# A nanobody against a DUF4375 domain

The target is a DUF4375 domain-containing protein from Flavobacteriaceae, possibly represented here by just one of its domains. The binder is a nanobody of 121 residues.

Target sequence: MENLISKALKKEQNAIIEITKFPDGGAAGYYDLGYILTQIIYRIGENDFYKILKEIPKSERNGFEELIAVGLEYGDNDYNGEMDNKRIETEFPKLFEILNK

Starting nanobody: QVQLVESGGGLVQAGGSLRLSCAASGFISSNNVRWWYRQAPGKEREWVAAISPGGSFTWYADSVKGRFTISRDNAKNTVYLQMNSLKPEDTAVYYCNVLRVTSGREKYDYWGQGTQVTVSA

Structure prediction before any mutation:
Amino acid sequence: MENLISKALKKEQNAIIEITKFPDGGAAGYYDLGYILTQIIYRIGENDFYKILKEIPKSERNGFEELIAVGLEYGDNDYNGEMDNKRIETEFPKLFEILNK
Amino acid sequence: QVQLVESGGGLVQAGGSLRLSCAASGFISSNNVRWWYRQAPGKEREWVAAISPGGSFTWYADSVKGRFTISRDNAKNTVYLQMNSLKPEDTAVYYCNVLRVTSGREKYDYWGQGTQVTVSA
Repeated sequence: MENLISKALKKEQNAIIEITKFPDGGAAGYYDLGYILTQIIYRIGENDFYKILKEIPKSERNGFEELIAVGLEYGDNDYNGEMDNKRIETEFPKLFEILNK
Repeated sequence: QVQLVESGGGLVQAGGSLRLSCAASGFISSNNVRWWYRQAPGKEREWVAAISPGGSFTWYADSVKGRFTISRDNAKNTVYLQMNSLKPEDTAVYYCNVLRVTSGREKYDYWGQGTQVTVSA
């Protein structure tokens, strides 16, 4: 995960794929993995993340939608003390589109 | 209003230890991922470590794994970076960071002023 986060922040495709396959240590780890992935998307931008997903074979795209959805719904990215309750189809419409084709 | 203040930097000999602190204020909640970055002279800022809001999950760059430990005290809204077995290549300004994204998708990237760490051979 550690090197993967550095590489993902530099928009490296293989690192982004490997984040979705990282052992998370259970349900709490899966939540935190979704949150960190969402933070990465916000840092590099939806358009650049979309370009990376576009180059990934469809068979390697499994898990992205669920992880992003978890991070958007249960994360607290505006730091108001409550879950964001955001939906991927609204917050990241380009990602939602490509992940559901 | 939102402030991140790093402290604990200094001059230390190779093999030594330092503990950095990042105190946050002005947030409604401490429920955030806290990031450490560093920037050596003439180099780009690079990611060092991150910690989940509950403190249960920690992530490290390969260059510091096994030597650095990130932790948090949410009652004090403070994140720590314990740096052991320091090397001259760890010499850098260390920055604490939080990325806040509002419901309106406004991004606020908060950085502290940084704390200098210098590791002499």

The site combines a helical face, which includes the target's Asp32, Tyr35, Ile36, Gln39, Tyr42 and Arg43, with a loop running from Asp76 to Gly81. Lys86 and Glu91 lie at one edge, and the N-terminal helix at another. Numbering is sequential along each chain and follows no antibody scheme.

All structures and effects here are model predictions, untested by experiment. Each design is compared with its parent, the best design so far. Mutated residues always belong to the binder, and the partners they touch belong to the target.

## Around Asp32 and the target's loop

The first design combines V33A in CDR1 with G54T in CDR2. Val33 rests against the target's Tyr35 and Ile36, while Gly54 has no lasting contact. The design is predicted to bind more tightly and becomes the parent. Ala33 keeps only Tyr35, but Thr54 packs against Asp32 and hydrogen-bonds to it through both backbone and side chain. The binder's Pro53 also reaches Asp32, and its Lys107 settles against Tyr42. A hydroxyl suits a carboxylate, a plausible source of the gain, though neither mutation is tested alone.

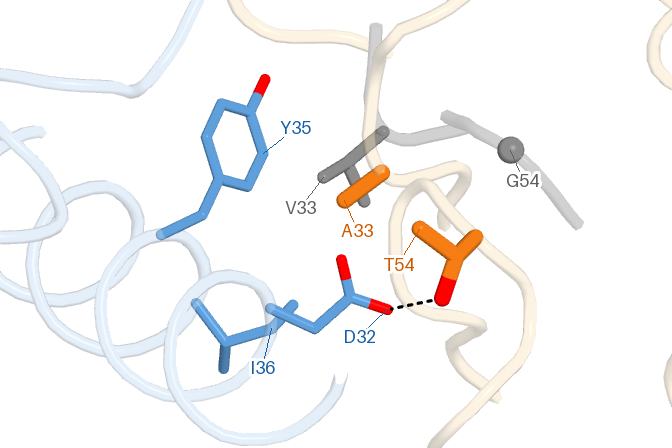
V33A and G54T near Asp32, Tyr35 and Ile36, with old side chains in gray, new ones in orange and target residues in blue. These views use one predicted model apiece and draw its polar contacts as dashes; the description keeps to bonds found in a majority of the models.

Next come P53F and R105H. Pro53 lies against Asp32 and Tyr35, and Arg105 in CDR3 forms a salt bridge with Glu91 and bonds to its backbone. Predicted affinity decreases. Phe53 keeps the same partners, and His105 hydrogen-bonds to Glu91 without a salt bridge. The binder's Ala33 loses Tyr35, and its Thr54 loses the backbone bond to Asp32, suggesting that a large ring in place of proline disturbs CDR2.

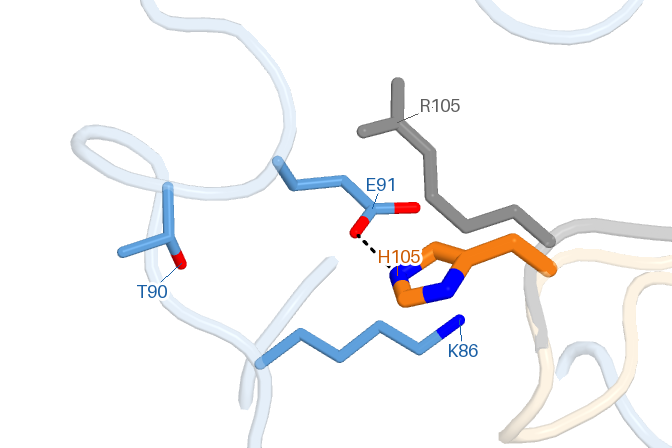
R105H beside the target's Lys86, Thr90 and Glu91.

I28D, S29Q and V101L all change residues that meet the target's loop. Ile28 and Ser29 pair their backbones with Tyr79, and Ile28 also touches Asn80. Val101 pairs with the backbone of Asn77 and Asp78 and leans on Tyr42. The computed effect is strongly unfavorable. Asp28 and Gln29 make no stable contact, Leu101 loses the Asp78 pairing, and the binder's Arg100 loses its salt bridge to Asp78. A few contacts appear along the helix, but probably cannot offset the looser hold on the loop.

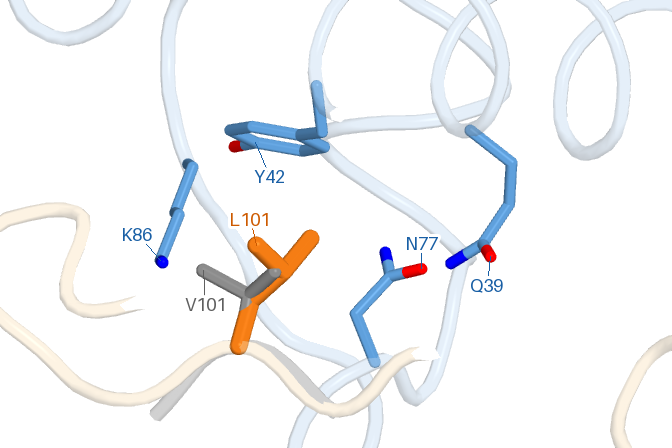
V101L among the target's Gln39, Tyr42, Asn77 and Lys86.

Another design carries F27R, S52N and P53I. Phe27 packs against Tyr79, Ser52 hydrogen-bonds to Asp32, and Pro53 contacts Asp32 and Tyr35. These mutations render the binder less potent in the prediction. Asn52 still bonds to Asp32, but Arg27 and Ile53 only graze the target, and the binder's Thr54 lets go of Asp32 entirely. Despite new bonds to Tyr79 and Arg43, losing aromatic packing and rearranging CDR2 may both be costly.

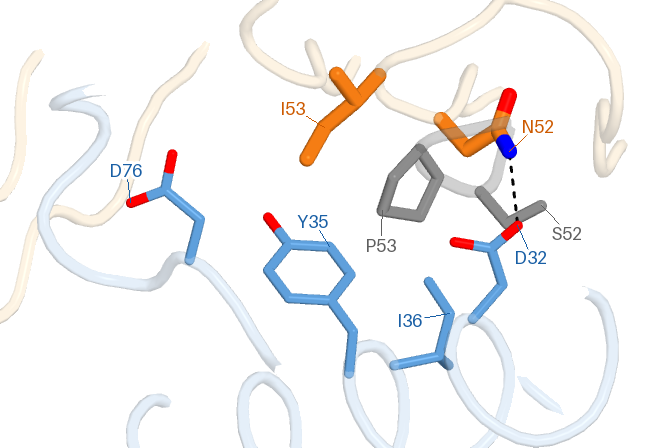
S52N and P53I with the target's Asp32, Tyr35, Ile36 and Asp76.

S52K, S56Y and V101F each enlarge a side chain. Ser52 bonds to Asp32, Ser56 just brushes Gly29 and Asp32, and Val101 sits between Tyr42 and the loop. The design is expected to bind far more loosely. It cannot be placed reliably on the target, so its contacts are unknown. Crowding at position 52 or 101 is a reasonable guess.

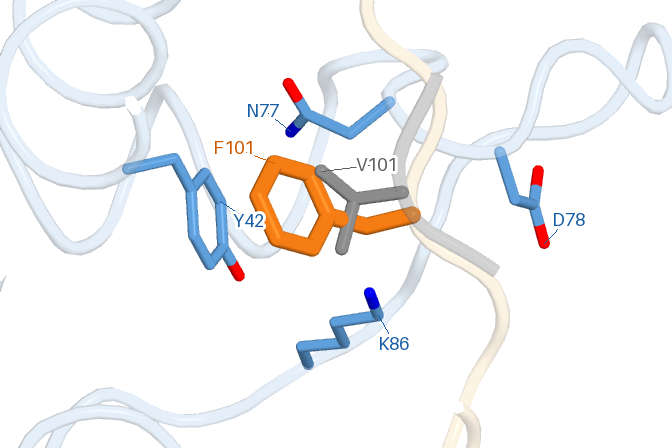
V101F with the target's Tyr42, Asn77, Asp78 and Lys86.

## Along the helical face and under CDR3

N97S and S103G both trim CDR3. Asn97 hydrogen-bonds to the target's Arg43, whereas Ser103 has only glancing contact with Asp78 and Lys86. Modelled affinity falls. Gly103 is just as peripheral, and Ser97 hardly reaches Arg43. Serine is probably too short to replace the amide as an acceptor, although glycine could also loosen CDR3.

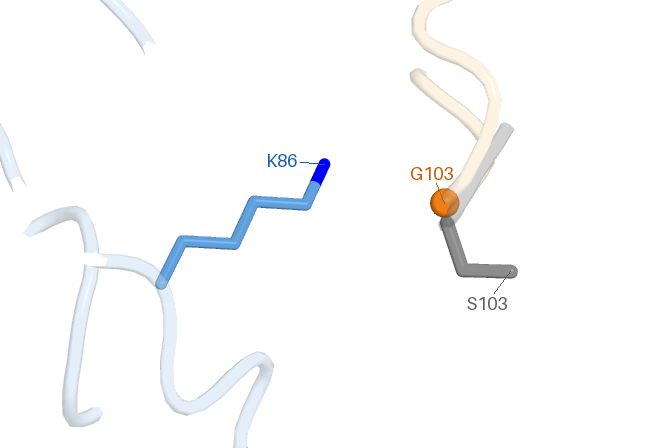
S103G near the target's Lys86.

K107F replaces a lysine that lies against the target's Tyr42 and hydrogen-bonds to its backbone. The predicted effect on binding is unfavorable. Phe107 retains the packing, but its ring cannot donate the hydrogen bond, and the binder's Arg100 loses its salt bridge to Asp78. This position appears to need a donor as well as a packing surface.

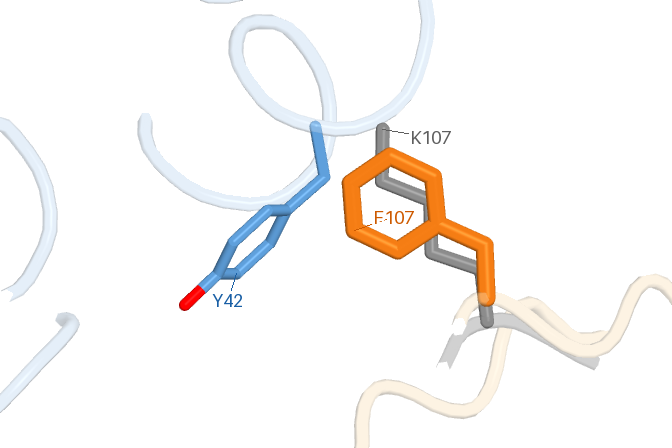
K107F beside the target's Tyr42.

I28P, F57M and R100S touch all three CDRs. Ile28 contacts Tyr79 and Asn80, and Phe57 covers Phe22, Gly29 and Asp32. Arg100 lies along Asp78 and Tyr79, holding Asp78 by a salt bridge and a bond to its backbone. The mutations leave a binder computed to be less potent. Met57 keeps the same partners. Pro28, which has no backbone NH, loses the Tyr79 bond, and Ser100 gives up Asp78 for the backbone of Asn77. Either loss at the loop could explain the decline.

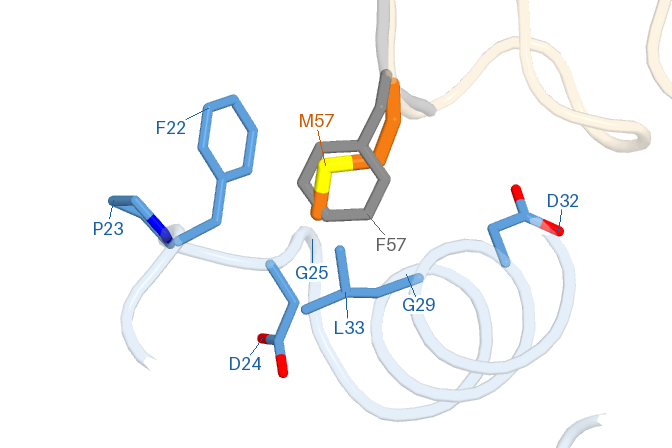
F57M near the target's Phe22 to Gly25, Gly29, Asp32 and Leu33.

L99A changes a leucine that packs against Tyr42 and Arg43 while its backbone bonds to Gln39 and Tyr79. The design is predicted to bind much more loosely, and no trustworthy arrangement of the complex emerges. Since the mutation stands alone, the side chain itself is implicated. Its hydrophobic bulk probably seats CDR3 between the helix and the loop.

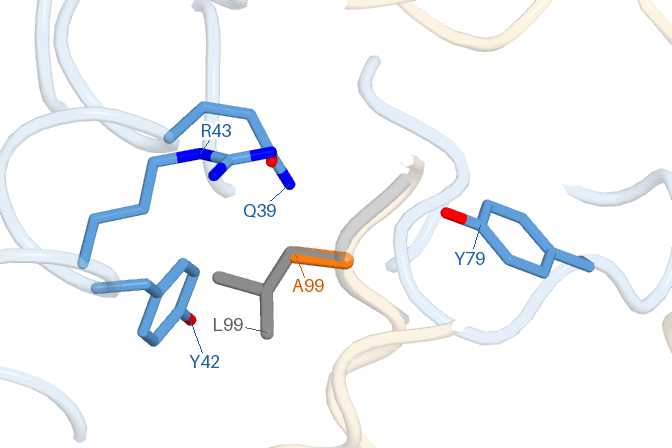
L99A among the target's Gln39, Tyr42, Arg43 and Tyr79.

S103Y returns to the serine that skims Asp78 and Lys86. Predicted affinity is essentially maintained, and the parent stays. Tyr103 is equally remote from both, while the binder's Ile28 picks up Gly81. The ring probably faces solvent, where added size offers little.

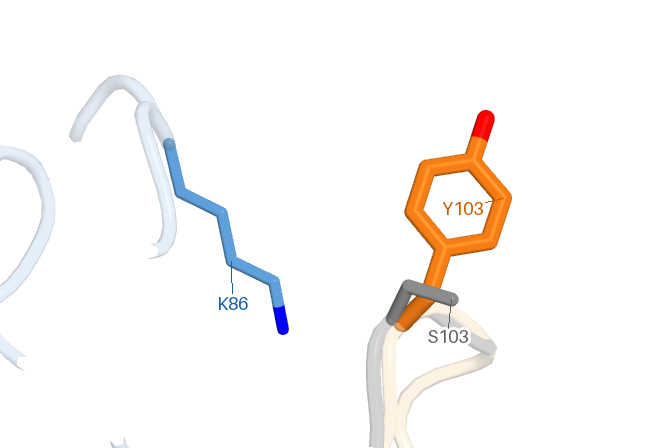
S103Y near the target's Lys86.

F57L alters the CDR2 ring that covers Phe22, Gly29 and Asp32. The computed effect is about neutral, and the mutation is not kept. Leu57 retains Phe22 and Asp32 and trades Gly29 for Asp24 and Leu33, while the binder's Ser56 bonds to Asp32. This patch seems to accept hydrophobic side chains with or without a ring.

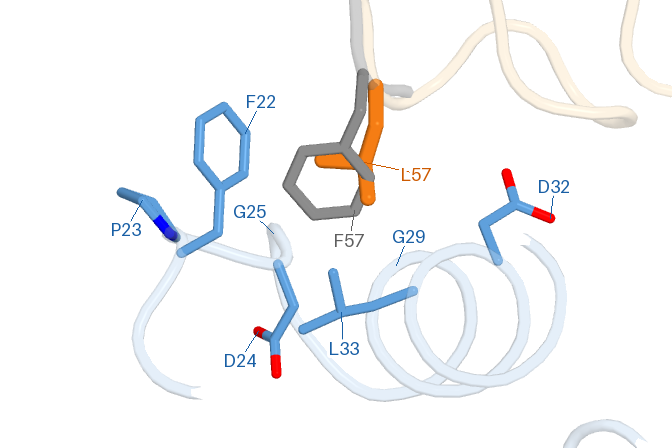
F57L near the target's Phe22 to Gly25, Gly29, Asp32 and Leu33.

## Around Tyr79 and Tyr42

I28K, S30I and K107Q come together. Ile28 pairs with the Tyr79 backbone and touches Asn80, Ser30 has no persistent partner, and Lys107 packs against Tyr42 and bonds to its backbone. The mutations make the binder more potent in the model, and this design becomes the parent. Lys28 and Gln107 preserve the old contacts, and Ile30 remains free. The addition is a hydrogen bond from the binder's Ser29 to Asp76. CDR1 may sit better against this acidic loop, but no single mutation can be credited.

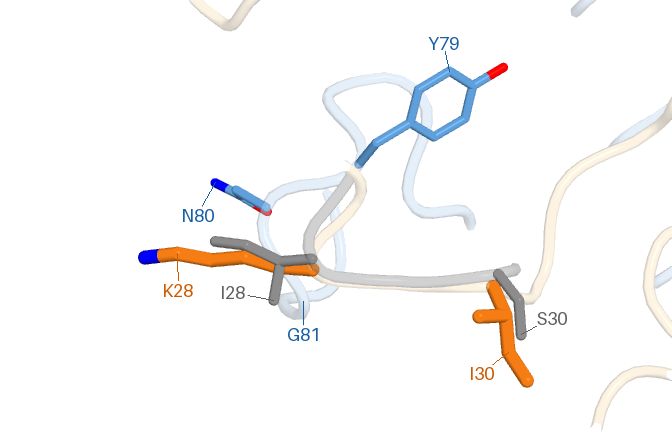
I28K and S30I near the target's Tyr79, Asn80 and Gly81.

N97W and V101I follow. Asn97 bonds to Arg43, and Val101 touches Tyr42 while pairing with Asn77 and Asp78. The design is expected to bind more loosely. Ile101 keeps these contacts and adds packing against Asn77, but Trp97 only rests against Arg43. The binder's Trp35 loses Ile36 and Arg43, and its Trp47 loses Leu9, which suggests that the large indole pushes the nanobody away from the helices.

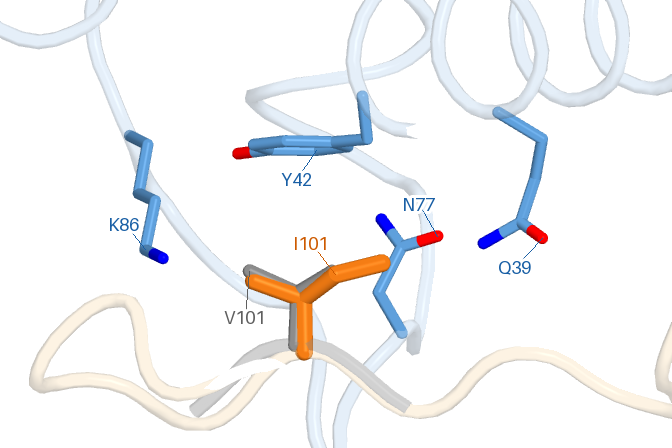
V101I among the target's Gln39, Tyr42, Asn77 and Lys86.

L99I reshapes the leucine that packs against Tyr42 and Arg43 and bonds through its backbone to Gln39 and Tyr79. Modelled affinity holds roughly steady, so the parent is retained. Ile99 keeps the packing and the Tyr79 bond, and now touches Gln39 without bonding to it. Taken with L99A, this suggests that hydrophobic volume matters more here than exact branching.

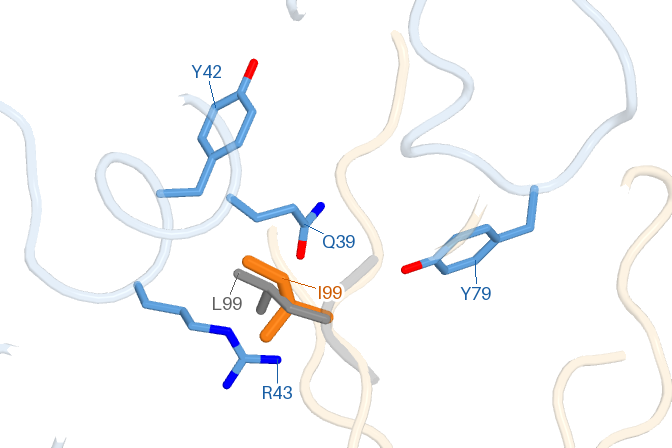
L99I among the target's Gln39, Tyr42, Arg43 and Tyr79.

## CDR3 from Glu91 to Asp78

R105S replaces an arginine that forms a salt bridge with Glu91 and bonds to the backbone of Thr90 and Glu91. The predicted effect is favorable, and the mutation is carried into the new parent. Ser105 hydrogen-bonds to both Lys86 and Glu91, and the binder's Val101 gains packing against Asn77. A hydroxyl can both donate and accept, so it may suit these oppositely charged neighbors better than a long cation does. An exposed salt bridge is not always worth keeping.

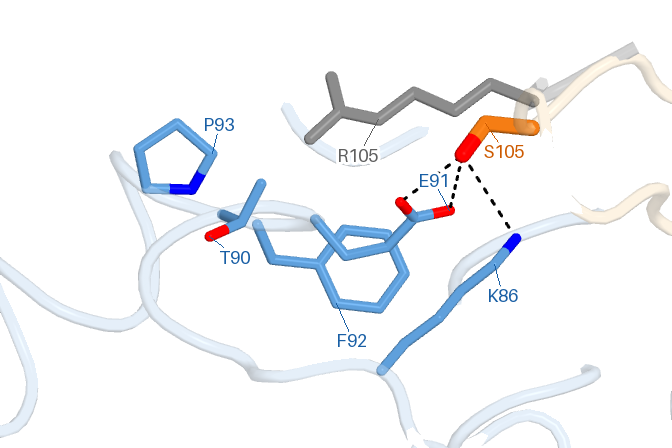
R105S near the target's Lys86 and Thr90 to Pro93.

A33F, V101F and Q107I introduce larger or more hydrophobic groups. Ala33 touches Tyr35, Val101 lies against Tyr42 and Asn77 and pairs with the loop backbone, and Gln107 bonds to Tyr42. The mutations render the binder far less potent in the prediction, with no dependable bound geometry. Both designs containing Phe101 end this way, hinting at a lack of room, although each carries other substantial changes.

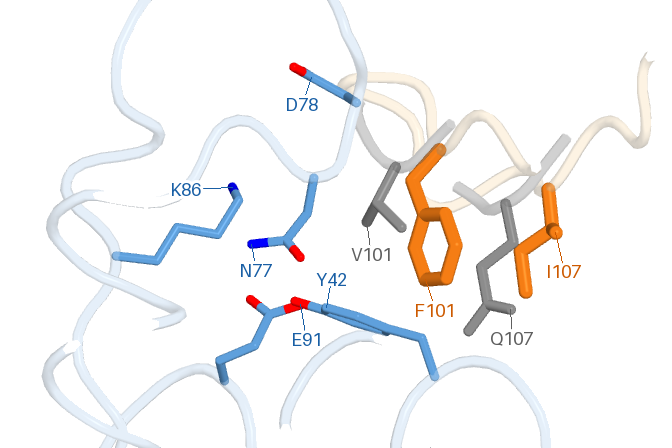
V101F and Q107I with the target's Tyr42, Asn77, Asp78, Lys86 and Glu91.

T54A, S105G and Q107E each change a polar contact: Thr54 bonds to Asp32, Ser105 to Lys86 and Glu91, and Gln107 to the Tyr42 backbone. The design is computed to bind more loosely. Ala54 keeps only its backbone bond, Gly105 scarcely meets its neighbors, and Glu107 packs against Tyr42 without bonding. The binder's Ser56 gains a bond to Asp32, but the missing side-chain donors probably outweigh it.

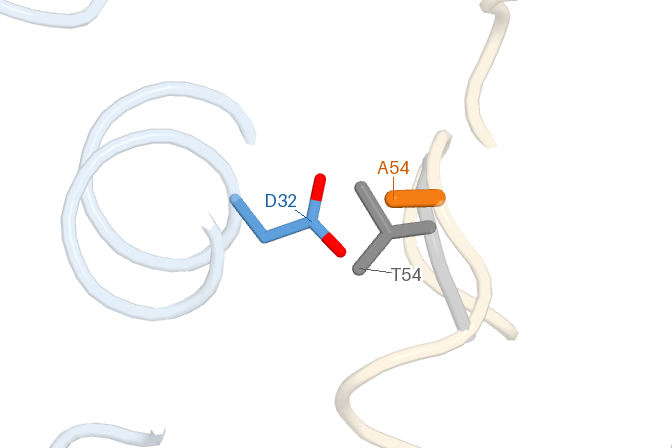
T54A beside the target's Asp32.

R100L changes the arginine that lies along Asp78 and Tyr79, pairs with the charge of Asp78 and bonds to its backbone. Predicted affinity drops sharply. Leu100 preserves the packing but neither polar interaction, and a new salt bridge from the binder's Asp109 to Arg43 does not compensate. Unlike the arginine at 105, this one appears to be an anchor.

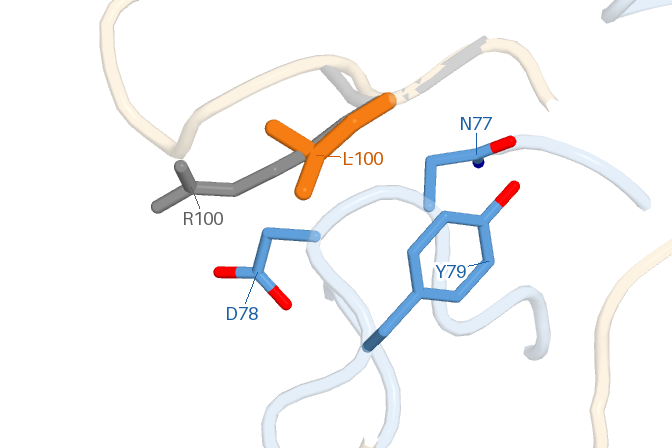
R100L against the target's Asn77, Asp78 and Tyr79.

A33V and T54S are then combined with R100L. In the parent, Ala33 touches Tyr35, Thr54 packs against and bonds to Asp32, and Arg100 holds Asp78. The modelled effect is strongly unfavorable. Val33 contacts Ile36 instead, Ser54 keeps the hydrogen bonds without the packing, and Leu100 again only packs. Because R100L alone causes a large decline, this design says little about the other mutations.

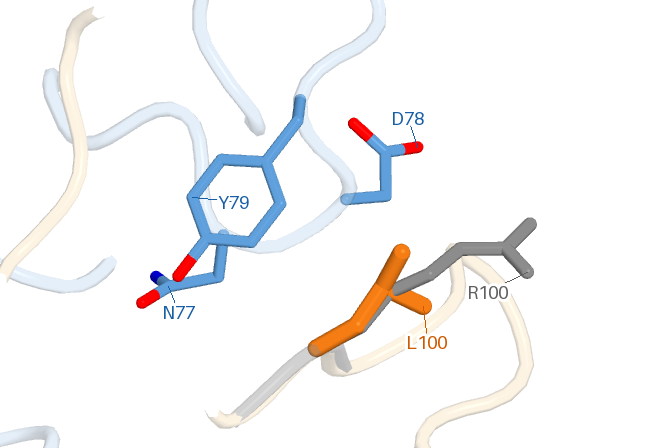
R100L, from the combined design, with the target's Asn77, Asp78 and Tyr79.

## The whole complex

The best design overall is the parent produced by R105S, which carries I28K, S30I, V33A, G54T, R105S and K107Q. It is predicted to bind far better than the starting nanobody, with moderate confidence in the modelled interface.

Final nanobody: QVQLVESGGGLVQAGGSLRLSCAASGFKSINNARWWYRQAPGKEREWVAAISPTGSFTWYADSVKGRFTISRDNAKNTVYLQMNSLKPEDTAVYYCNVLRVTSGSEQYDYWGQGTQVTVSA

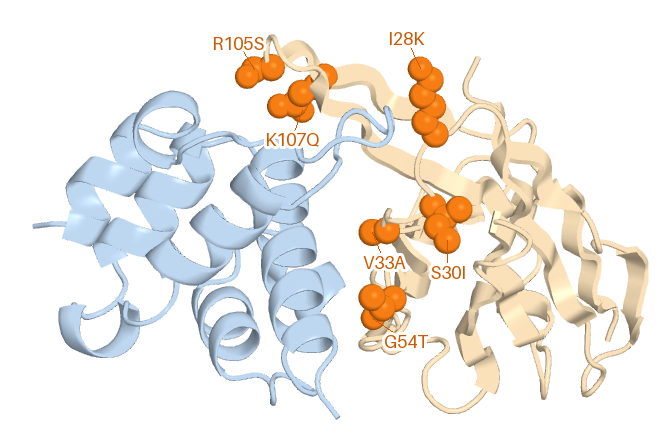
The final complex, with the target in pale blue, the binder in pale orange and side chains that differ from the start as orange spheres.

## What the target wants from a binder

The predictions favor a binder whose CDR3 joins the target's helical face to its loop. The clearest needs are leucine or isoleucine at binder position 99, against Tyr42 and Arg43, and arginine at 100, facing Asp78. The polar edge favors serine at 105, between Lys86 and Glu91, and a donor such as glutamine or lysine at 107 for the Tyr42 backbone.

With less certainty, because these positions change only in combinations, the predictions favor Asn97 facing Arg43, a compact Val101 and a small Ala33. They also favor the binder's Ser52, Pro53 and Thr54 around Asp32, and a CDR1 that keeps Phe27 and its backbone pairing against Tyr79. Position 57 accepts phenylalanine or leucine, and 103 tolerates tyrosine without benefit. The binder's Trp35, Trp47 and Trp59 cover the helices but are never varied.

The changes to avoid, on these predictions, are shrinking position 99, removing the charge at 100, and losing the donor at 107 or the backbone bonds to the target's loop. Large rings at 33, 53, 97 and 101 are also suspect, since each appears only in designs predicted to bind more weakly.